Nanobody edits against the ATP-binding protein DrrA

The site on DrrA, the daunorubicin/doxorubicin resistance ATP-binding protein, posed a problem of mixed chemistry. Aromatic and aliphatic side chains on its helices and loops lay among both acidic and basic residues. A binder had to cover the nonpolar surface while accommodating charges of either sign. All structures and outcomes here were computed, and none was measured in an assay.

Target sequence: MVLQITGLSYRYGDHVAVNSLDLKIETGSFFGFLGPNGAGKTTTIECIAGLKGDWAGEMLMFDQPYAPATNVDDRRRIGLVPQDIALYDDLTAKENLFFFGQLAGLGKVKLRDRVNHALALAGLEERANDRAGQFSGGMKRRLNLAIGQLHEPELLLLDEPTAGVDPQSRSHLFEALKSLNRAGTTIMYTTHYMEEVEKLCDRIAIMNAGNAVAVGTAAELSGLIGDPNANLETVFLELTGHTLRD

Starting nanobody: QVQLQESGGGLVQAGGSLRLSCTTSGLDLDEAILSWFRQAPGEEREFVGAIDWLGGRSDYADSVKGRFTISRDNAKNTFYLQMNSLKTEDTAVYYCAALPLRRTEDQKKSGYWGQGTQVTVSS

The predicted pose of the binder on its target:
Amino acid sequence: MVLQITGLSYRYGDHVAVNSLDLKIETGSFFGFLGPNGAGKTTTIECIAGLKGDWAGEMLMFDQPYAPATNVDDRRRIGLVPQDIALYDDLTAKENLFFFGQLAGLGKVKLRDRVNHALALAGLEERANDRAGQFSGGMKRRLNLAIGQLHEPELLLLDEPTAGVDPQSRSHLFEALKSLNRAGTTIMYTTHYMEEVEKLCDRIAIMNAGNAVAVGTAAELSGLIGDPNANLETVFLELTGHTLRD
Amino acid sequence: QVQLQESGGGLVQAGGSLRLSCTTSGLDLDEAILSWFRQAPGEEREFVGAIDWLGGRSDYADSVKGRFTISRDNAKNTFYLQMNSLKTEDTAVYYCAALPLRRTEDQKKSGYWGQGTQVTVSS
């Protein structure tokens, strides 16, 4: 079990964004985190990544206490691909990779090797010395993915990574993620697009109003509502009374 | 809009100390990676250190570990680089940088830099 979450809760003032969430992510899985905007997906990701430190509950990584907000070594076990592009636009692709690799604690020799791997993963070898600000949205997304996996994290977190990305760039991103997962990287992929989780994910947690309302394979989830042909949008509507879309 | 401005650079003798300041505007320090870089003449820009969004333990380049410390003061919208036990090889232009974790509609970039401040360490 790469990650086990028990009773995770988080509030923004009086607003409960995550409400006693229980979650288990198995090592090597491609785990889908599906729900509408406002369901608590980004807040959950931020708690796991150590961006939010004042949550309640417990997190275990490989059955050991996991405290990412206060423990740098724990944060280094996570790769994060945030919803908003996080790059230095004035740095080249290569310079961005070096900076984030150093921040993740990579030594000089390992860093050089991992930067070369990351450029290849992003398909940016020929653009390595170009400033990231010149890149298309799809190129920036691929570079952000390459950054998130630089240090070979135990768990790679992606927060709606296809937002604002053209279909061709989305396909490149999916192939890179599948390649990483086949090589053994555990992935937690958040989205509100059912098609993405159906295409990519082994197991799916359906999120609504800060809660995981169901967890399973696509087939298991369709079975919960008695319709083996139902898509996940139908499953979501039957379980929650609300649509996945705005 | 996000702006960063370094101050506090200058000439200092080896073994001395210096504190650089990076004054920010348009930025929430609690939701950004805050970092320092340096560039010596004829060399590439080098990572010095960074702190994360919670002000926890930061990572530093091996060449400065134990000598340099990054801190912040959210009330002043400022973060700092405390440089102790300075060596002549620390001579460089020092840049502060910030990477917001979320972009507002007003922000056109995802990463921001100061103009740089010269630090010269004499023997």

Residues are numbered sequentially along each chain, without an antibody numbering scheme. Edited residues belong to the binder, and the residues they touch belong to the target. Each candidate was built on the running best, initially the starting nanobody, and compared with it.

1. Gly111Phe replaced a CDR3 glycine whose backbone hydrogen-bonded to that of target Leu87. The edit was predicted to be severely damaging, and no reliable binding pose emerged. Backbone pairing brings two chains close together, so there may have been no room for a phenyl ring, or the loop may have needed glycine's flexibility.

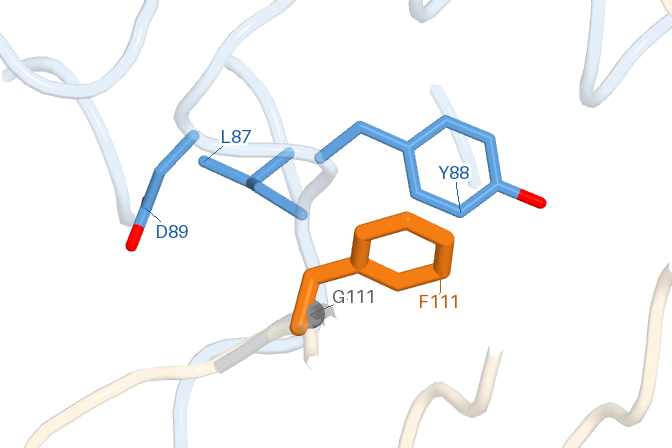
Gly111Phe is shown by target Leu87, Tyr88 and Asp89, with the old side chain gray, the new one orange and target residues blue, as in all close-ups. Each close-up shows one of several predicted models, with close polar atoms joined by dashes; only those that persist from model to model count as bonds in the text.

2. Gln107Ser + Lys109Glu + Ser110Ala altered CDR3. Gln107 had no steady partner, Lys109 formed a salt bridge with target Asp90, and Ser110 hydrogen-bonded to the backbone of target Leu87. The candidate was inferior by the score. Ser107 found no partner, Glu109 and Ala110 only grazed the target, and binder Gly111 lost its backbone bond. Losing three polar links to one target loop probably mattered, though no single edit could be blamed.

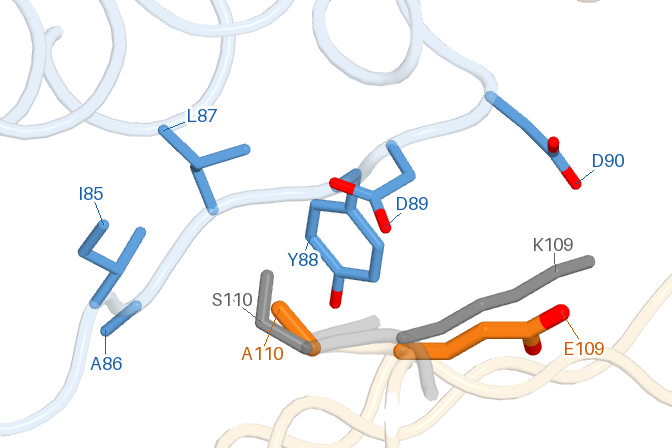
Ser110Ala and Lys109Glu are shown beside the target loop from Ile85 to Asp90.

3. Glu31Thr + Leu54Tyr changed a CDR1 residue salt-bridged to target Lys52 and a CDR2 residue resting on target Ala69. The modelled interface improved, and this became the running best. Thr31 packed against target Leu51, Tyr54 had no steady contact, and binder Ile33 and Ala50 both reached target Phe99. The added nonpolar contact may have outweighed the salt bridge, but the two edits were not separated.

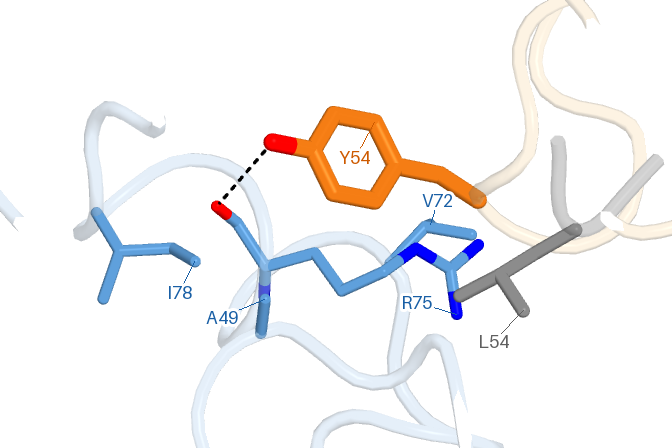
Leu54Tyr is shown near target Ala49, Val72, Arg75 and Ile78, with the old binder superimposed on the new pose.

4. Ser35Leu + Leu99Tyr involved two residues facing the aromatic patch. In CDR1, Ser35 hydrogen-bonded to target Tyr88 and touched Phe99, while Leu99 in CDR3 lay against target Ala86, Leu87, Tyr88 and Phe100. A much weaker binder was expected, and the complex could not be modelled with confidence. Both side chains had grown and the serine hydroxyl was gone, so crowding or the missing hydrogen bond could have been responsible.

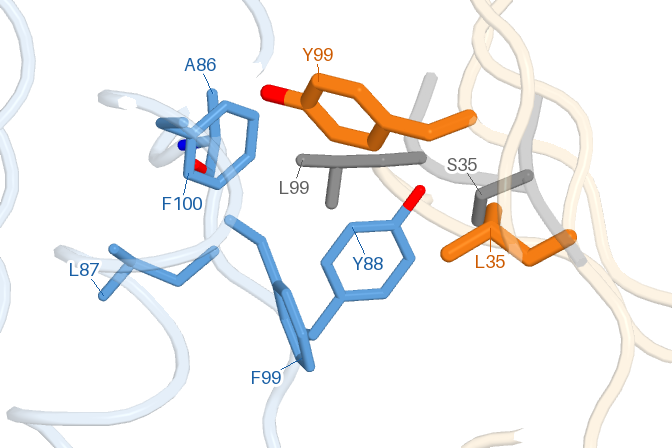
Leu99Tyr and Ser35Leu are shown with target Ala86, Leu87, Tyr88, Phe99 and Phe100.

5. Tyr54Ser + Gly55Asp replaced two CDR2 residues that lacked steady contacts. The modelled interface deteriorated. Both new residues hydrogen-bonded through their backbones to target Arg75, but binder Trp53, Arg57 and Leu99 lost contact with target Leu51, Val72 and Leu87, respectively. The polar gains apparently did not repay the lost packing.

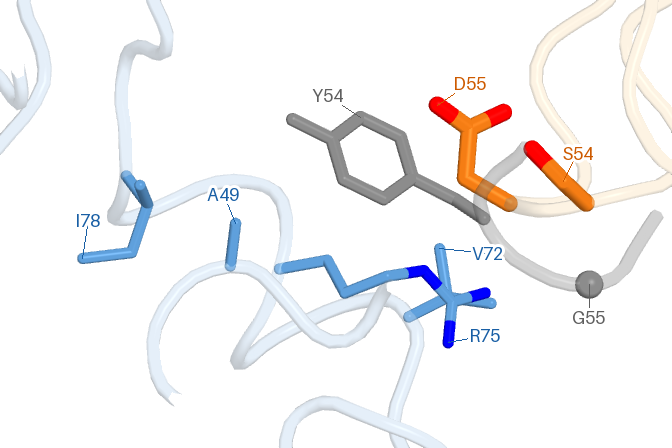
Tyr54Ser and Gly55Asp are shown near target Ala49, Val72, Arg75 and Ile78.

6. Asp52Ser + Tyr54Leu + Gly55Leu changed the same pair along with Asp52, which rested on target Leu103. This candidate was far inferior by the score. Ser52 had no partner, Leu54 met target Leu51 and Arg75, and Leu55 only brushed Val72 and Arg75. Binder Trp53 and Arg57 again lost packing, and binder Arg102 lost its salt bridge to target Glu46, suggesting a disturbance that spread beyond CDR2.

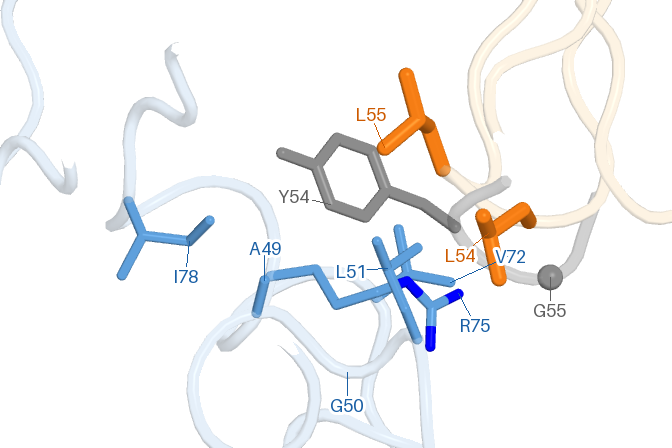
Tyr54Leu and Gly55Leu are shown with target Ala49, Gly50, Leu51, Val72, Arg75 and Ile78.

7. Ile33Thr + Asp52Asn + Lys108Arg spanned all three CDRs. Ile33 covered target Phe99, Phe100 and Leu103, Asp52 also touched Leu103, and Lys108 had no steady contact. The combination was predicted to be highly damaging and gave no dependable pose. A smaller, polar threonine plausibly suited the hydrophobic patch poorly, although the other edits may have contributed.

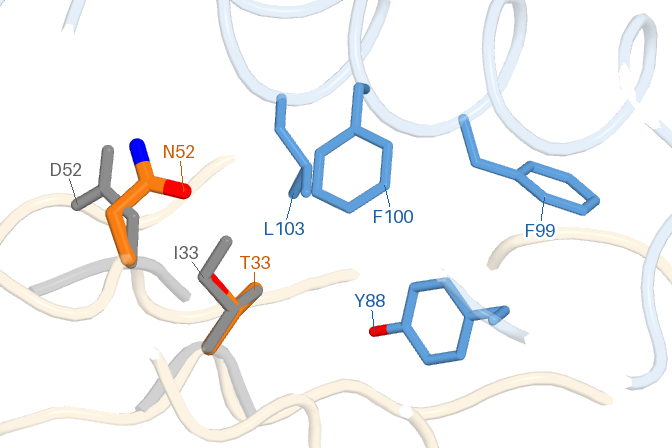
Ile33Thr and Asp52Asn are shown with target Tyr88, Phe99, Phe100 and Leu103.

8. Asp52Ser alone removed the CDR2 carboxylate beside target Leu103. The result was expected to be a weaker binder. Ser52 hydrogen-bonded to target Arg75 and binder Asp59 paired with target Arg76, but binder Ile33 and Ala50 both left target Phe99. Aspartate may have helped indirectly, by holding CDR2 in a shape that preserved this packing.

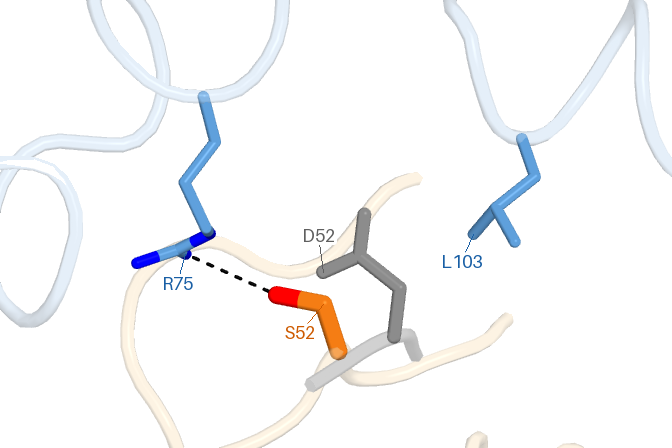
Asp52Ser is shown with target Arg75 and Leu103.

9. Ala50Phe + Asp52Ser changed the CDR2 residues touching target Phe99 and Leu103, respectively. The modelled interface deteriorated sharply, leaving no trustworthy pose. Asp52Ser alone had kept a pose, so the additional harm pointed to Phe50, whose ring probably overfilled the space beside target Phe99.

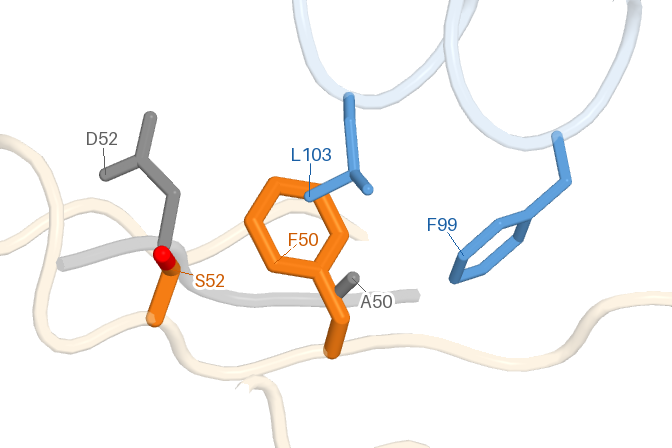
Ala50Phe and Asp52Ser are shown with target Phe99 and Leu103.

10. Arg57Ile + Ser110Phe introduced two hydrophobic residues. Arg57 in CDR2 touched target Val72 and formed a salt bridge with Asp73, close to the like-charged Arg76. Ser110 touched target Ile85 and bonded to the Leu87 backbone. The pair was predicted to be damaging. Ile57 packed against target Val72, Arg76 and Leu103, while Phe110 made only glancing contacts. Binder Arg102 and Arg103 also lost bonds to target Glu46 and Asp84, so the polar losses may have outweighed any relief of repulsion.

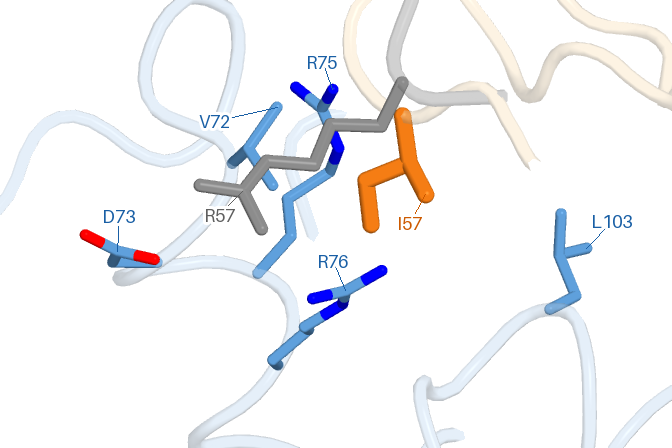
Arg57Ile is shown with target Val72, Asp73, Arg75, Arg76 and Leu103.

11. Gly55Leu + Gln107Ser + Lys109Glu involved two residues without steady partners and a lysine that by then only grazed target Asp89. The candidate was superior by the score and became the running best. Leu55 packed against target Arg76 and bonded to it through its backbone, Ser107 brushed target Asp84, and Glu109 formed a salt bridge with target Lys140. Binder framework Arg45 also paired with target Asp90. Better charge matching and added packing probably helped. All three edits had appeared in inferior candidates, so their value seemed to depend on context, such as retaining Asp52 and Ser110.

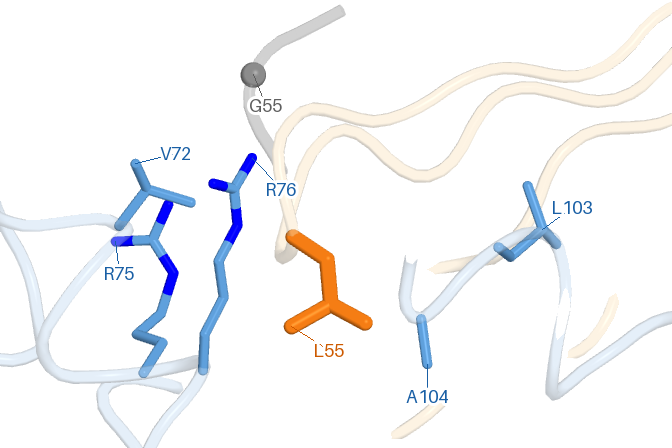
Gly55Leu is shown with target Val72, Arg75, Arg76, Leu103 and Ala104, with the old binder superimposed on the new pose.

12. Arg57Leu + Ser107Asp + Glu109Lys altered three charges. Arg57 lay along target Arg76, Leu103, Ala104 and Gly105 and bonded to the Ala104 backbone. Ser107 lightly touched target Asp84, and Glu109 paired with target Lys140. A weaker binder was expected. Leu57 kept most of the packing but not the hydrogen bond, Asp107 had no partner, and Lys109 merely skimmed target Ile85. The lost hydrogen bond and salt bridge were the likely costs.

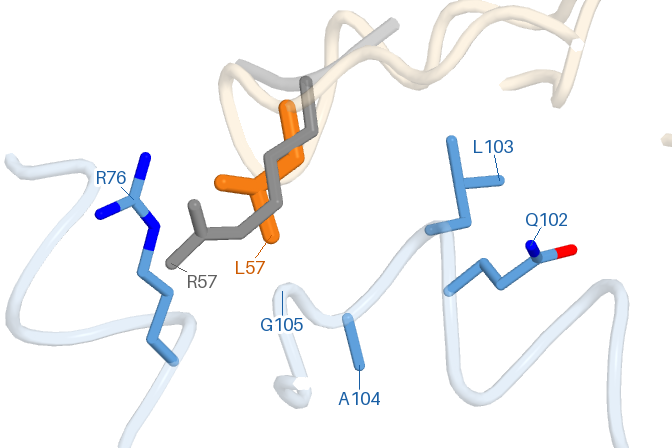
Arg57Leu is shown with target Arg76, Gln102, Leu103, Ala104 and Gly105.

13. Thr31Gly + Asp52Gly removed side chains that packed against target Leu51 and grazed target Leu103, respectively. The modelled interface deteriorated greatly. Neither glycine made a steady contact. Binder Ile33 left target Phe99, binder Arg45 lost its salt bridge, and binder Tyr54 lost a bond it had acquired to the backbone of target Ala49. The glycines may have loosened both loops.

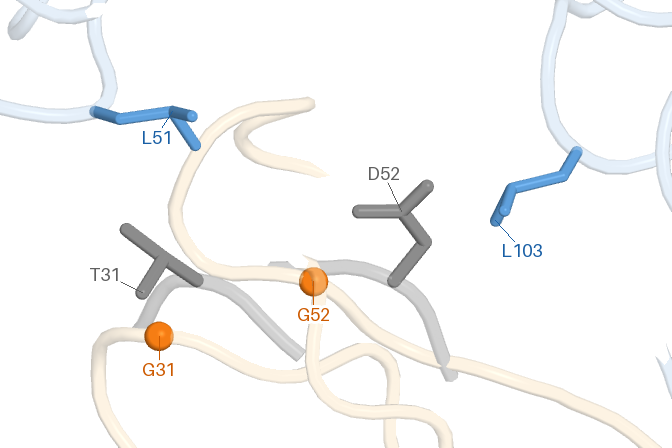
Thr31Gly and Asp52Gly are shown with target Leu51 and Leu103.

14. Asp28Thr + Asp52Trp + Tyr54Ser changed CDR1 and CDR2. Asp28 had no steady partner, Asp52 brushed target Leu103, and Tyr54 packed against target Ala49, Leu51 and Arg75, with hydrogen bonds to Ala49 and Arg75. The candidate was inferior by the score. Thr28 stayed out of contact, Trp52 covered target Leu51 and Leu103, and Ser54 bonded to the Leu51 backbone. The pose shifted and binder Ile33 lost target Phe99 and Phe100, so the new packing apparently came at the expense of the central patch.

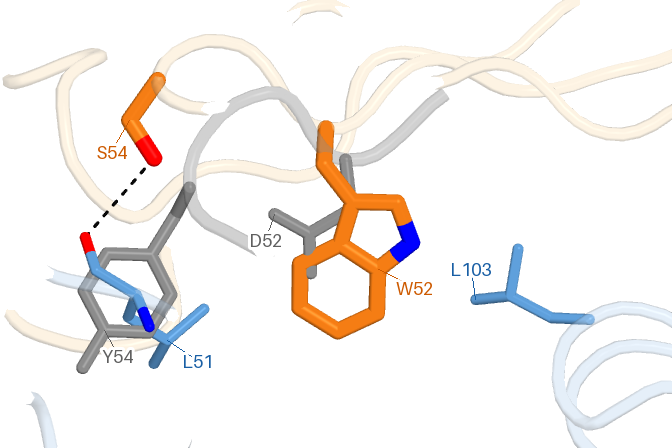
Tyr54Ser and Asp52Trp are shown with target Leu51 and Leu103, with the old binder superimposed on the new pose.

15. Ser35Tyr + Gly56Ala + Ala98Tyr enlarged three small residues. Ser35 hydrogen-bonded to target Tyr88, Ala98 lightly touched the same residue, and the Gly56 backbone bonded to target Arg76. The edits were predicted to be severely damaging, and no credible pose was found. Crowding around target Tyr88 was a plausible cause, consistent with candidate 4, though position 35 was never edited alone.

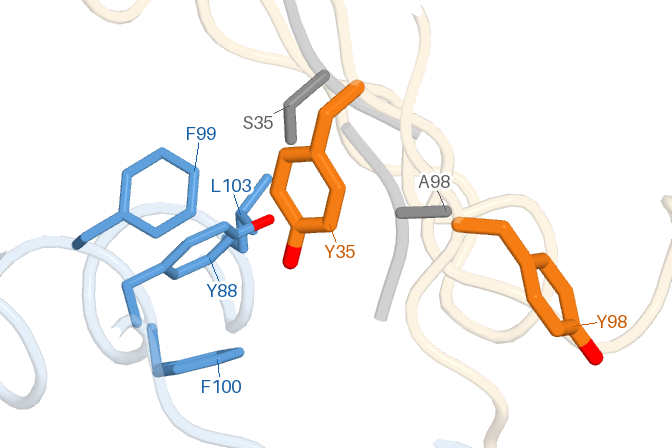
Ser35Tyr and Ala98Tyr are shown with target Tyr88, Phe99, Phe100 and Leu103.

16. Leu99Ile exchanged isomers at the CDR3 position contacting target Ala86, Leu87, Tyr88 and Phe100. The edit was predicted to be advantageous and was carried forward. Ile99 touched the same four residues, so its own contacts did not explain the gain. Binder Arg103 and Thr104 gained hydrogen bonds to target Glu46 and Asp84, hinting that the beta-branched side chain set CDR3 in a better shape.

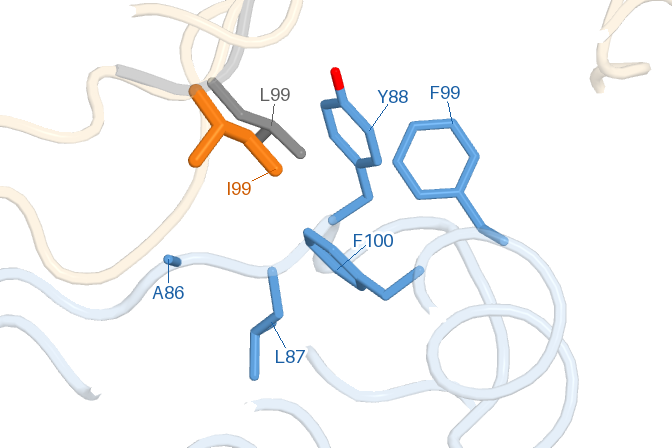
Leu99Ile is shown with target Ala86, Leu87, Tyr88, Phe99 and Phe100.

Candidate 16 was the overall best, far superior to the start by the score and with a confidently predicted interface. It carried Glu31Thr + Leu54Tyr + Gly55Leu + Leu99Ile + Gln107Ser + Lys109Glu.

Final nanobody: QVQLQESGGGLVQAGGSLRLSCTTSGLDLDTAILSWFRQAPGEEREFVGAIDWYLGRSDYADSVKGRFTISRDNAKNTFYLQMNSLKTEDTAVYYCAAIPLRRTEDSKESGYWGQGTQVTVSS

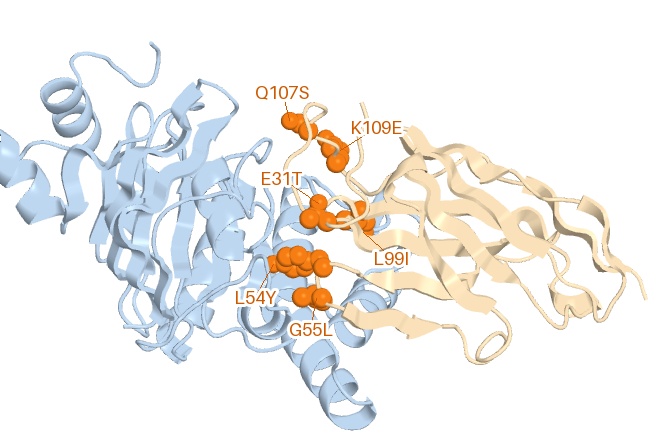
The whole final complex is shown with the target pale blue, the binder pale orange and the side chains that differ from the start as orange spheres.

The predictions favored a close hydrophobic fit over target Tyr88, Phe99, Phe100 and Leu103. The binder supplied this with aliphatic Ile33 and Ile99, small Ala50, and aromatic framework residues Phe37, Phe47 and Trp113. Binder Ser35 offered a hydroxyl to target Tyr88, and binder Gly111 paired with the backbone of target Leu87. Every candidate that enlarged position 35, 50 or 111 lost its pose, as did the one containing Tyr99, although only Gly111Phe was tested alone.

Around this core, the predictions favored binder Thr31 against target Leu51, and binder Tyr54 and Leu55 along target Arg75 and Arg76. Binder Glu109 and Arg45 provided complementary charges for target Lys140 and Asp90, while binder Arg103 and Thr104 provided hydrogen bonds around target Gln83 and Asp84. Binder Asp52, Arg57 and Ser110 appeared worth keeping, since every candidate that replaced one was inferior by the score, mostly in combination with other edits. The changes to avoid, by these predictions, were extra bulk in the core and new peripheral contacts that cost packing on the central patch.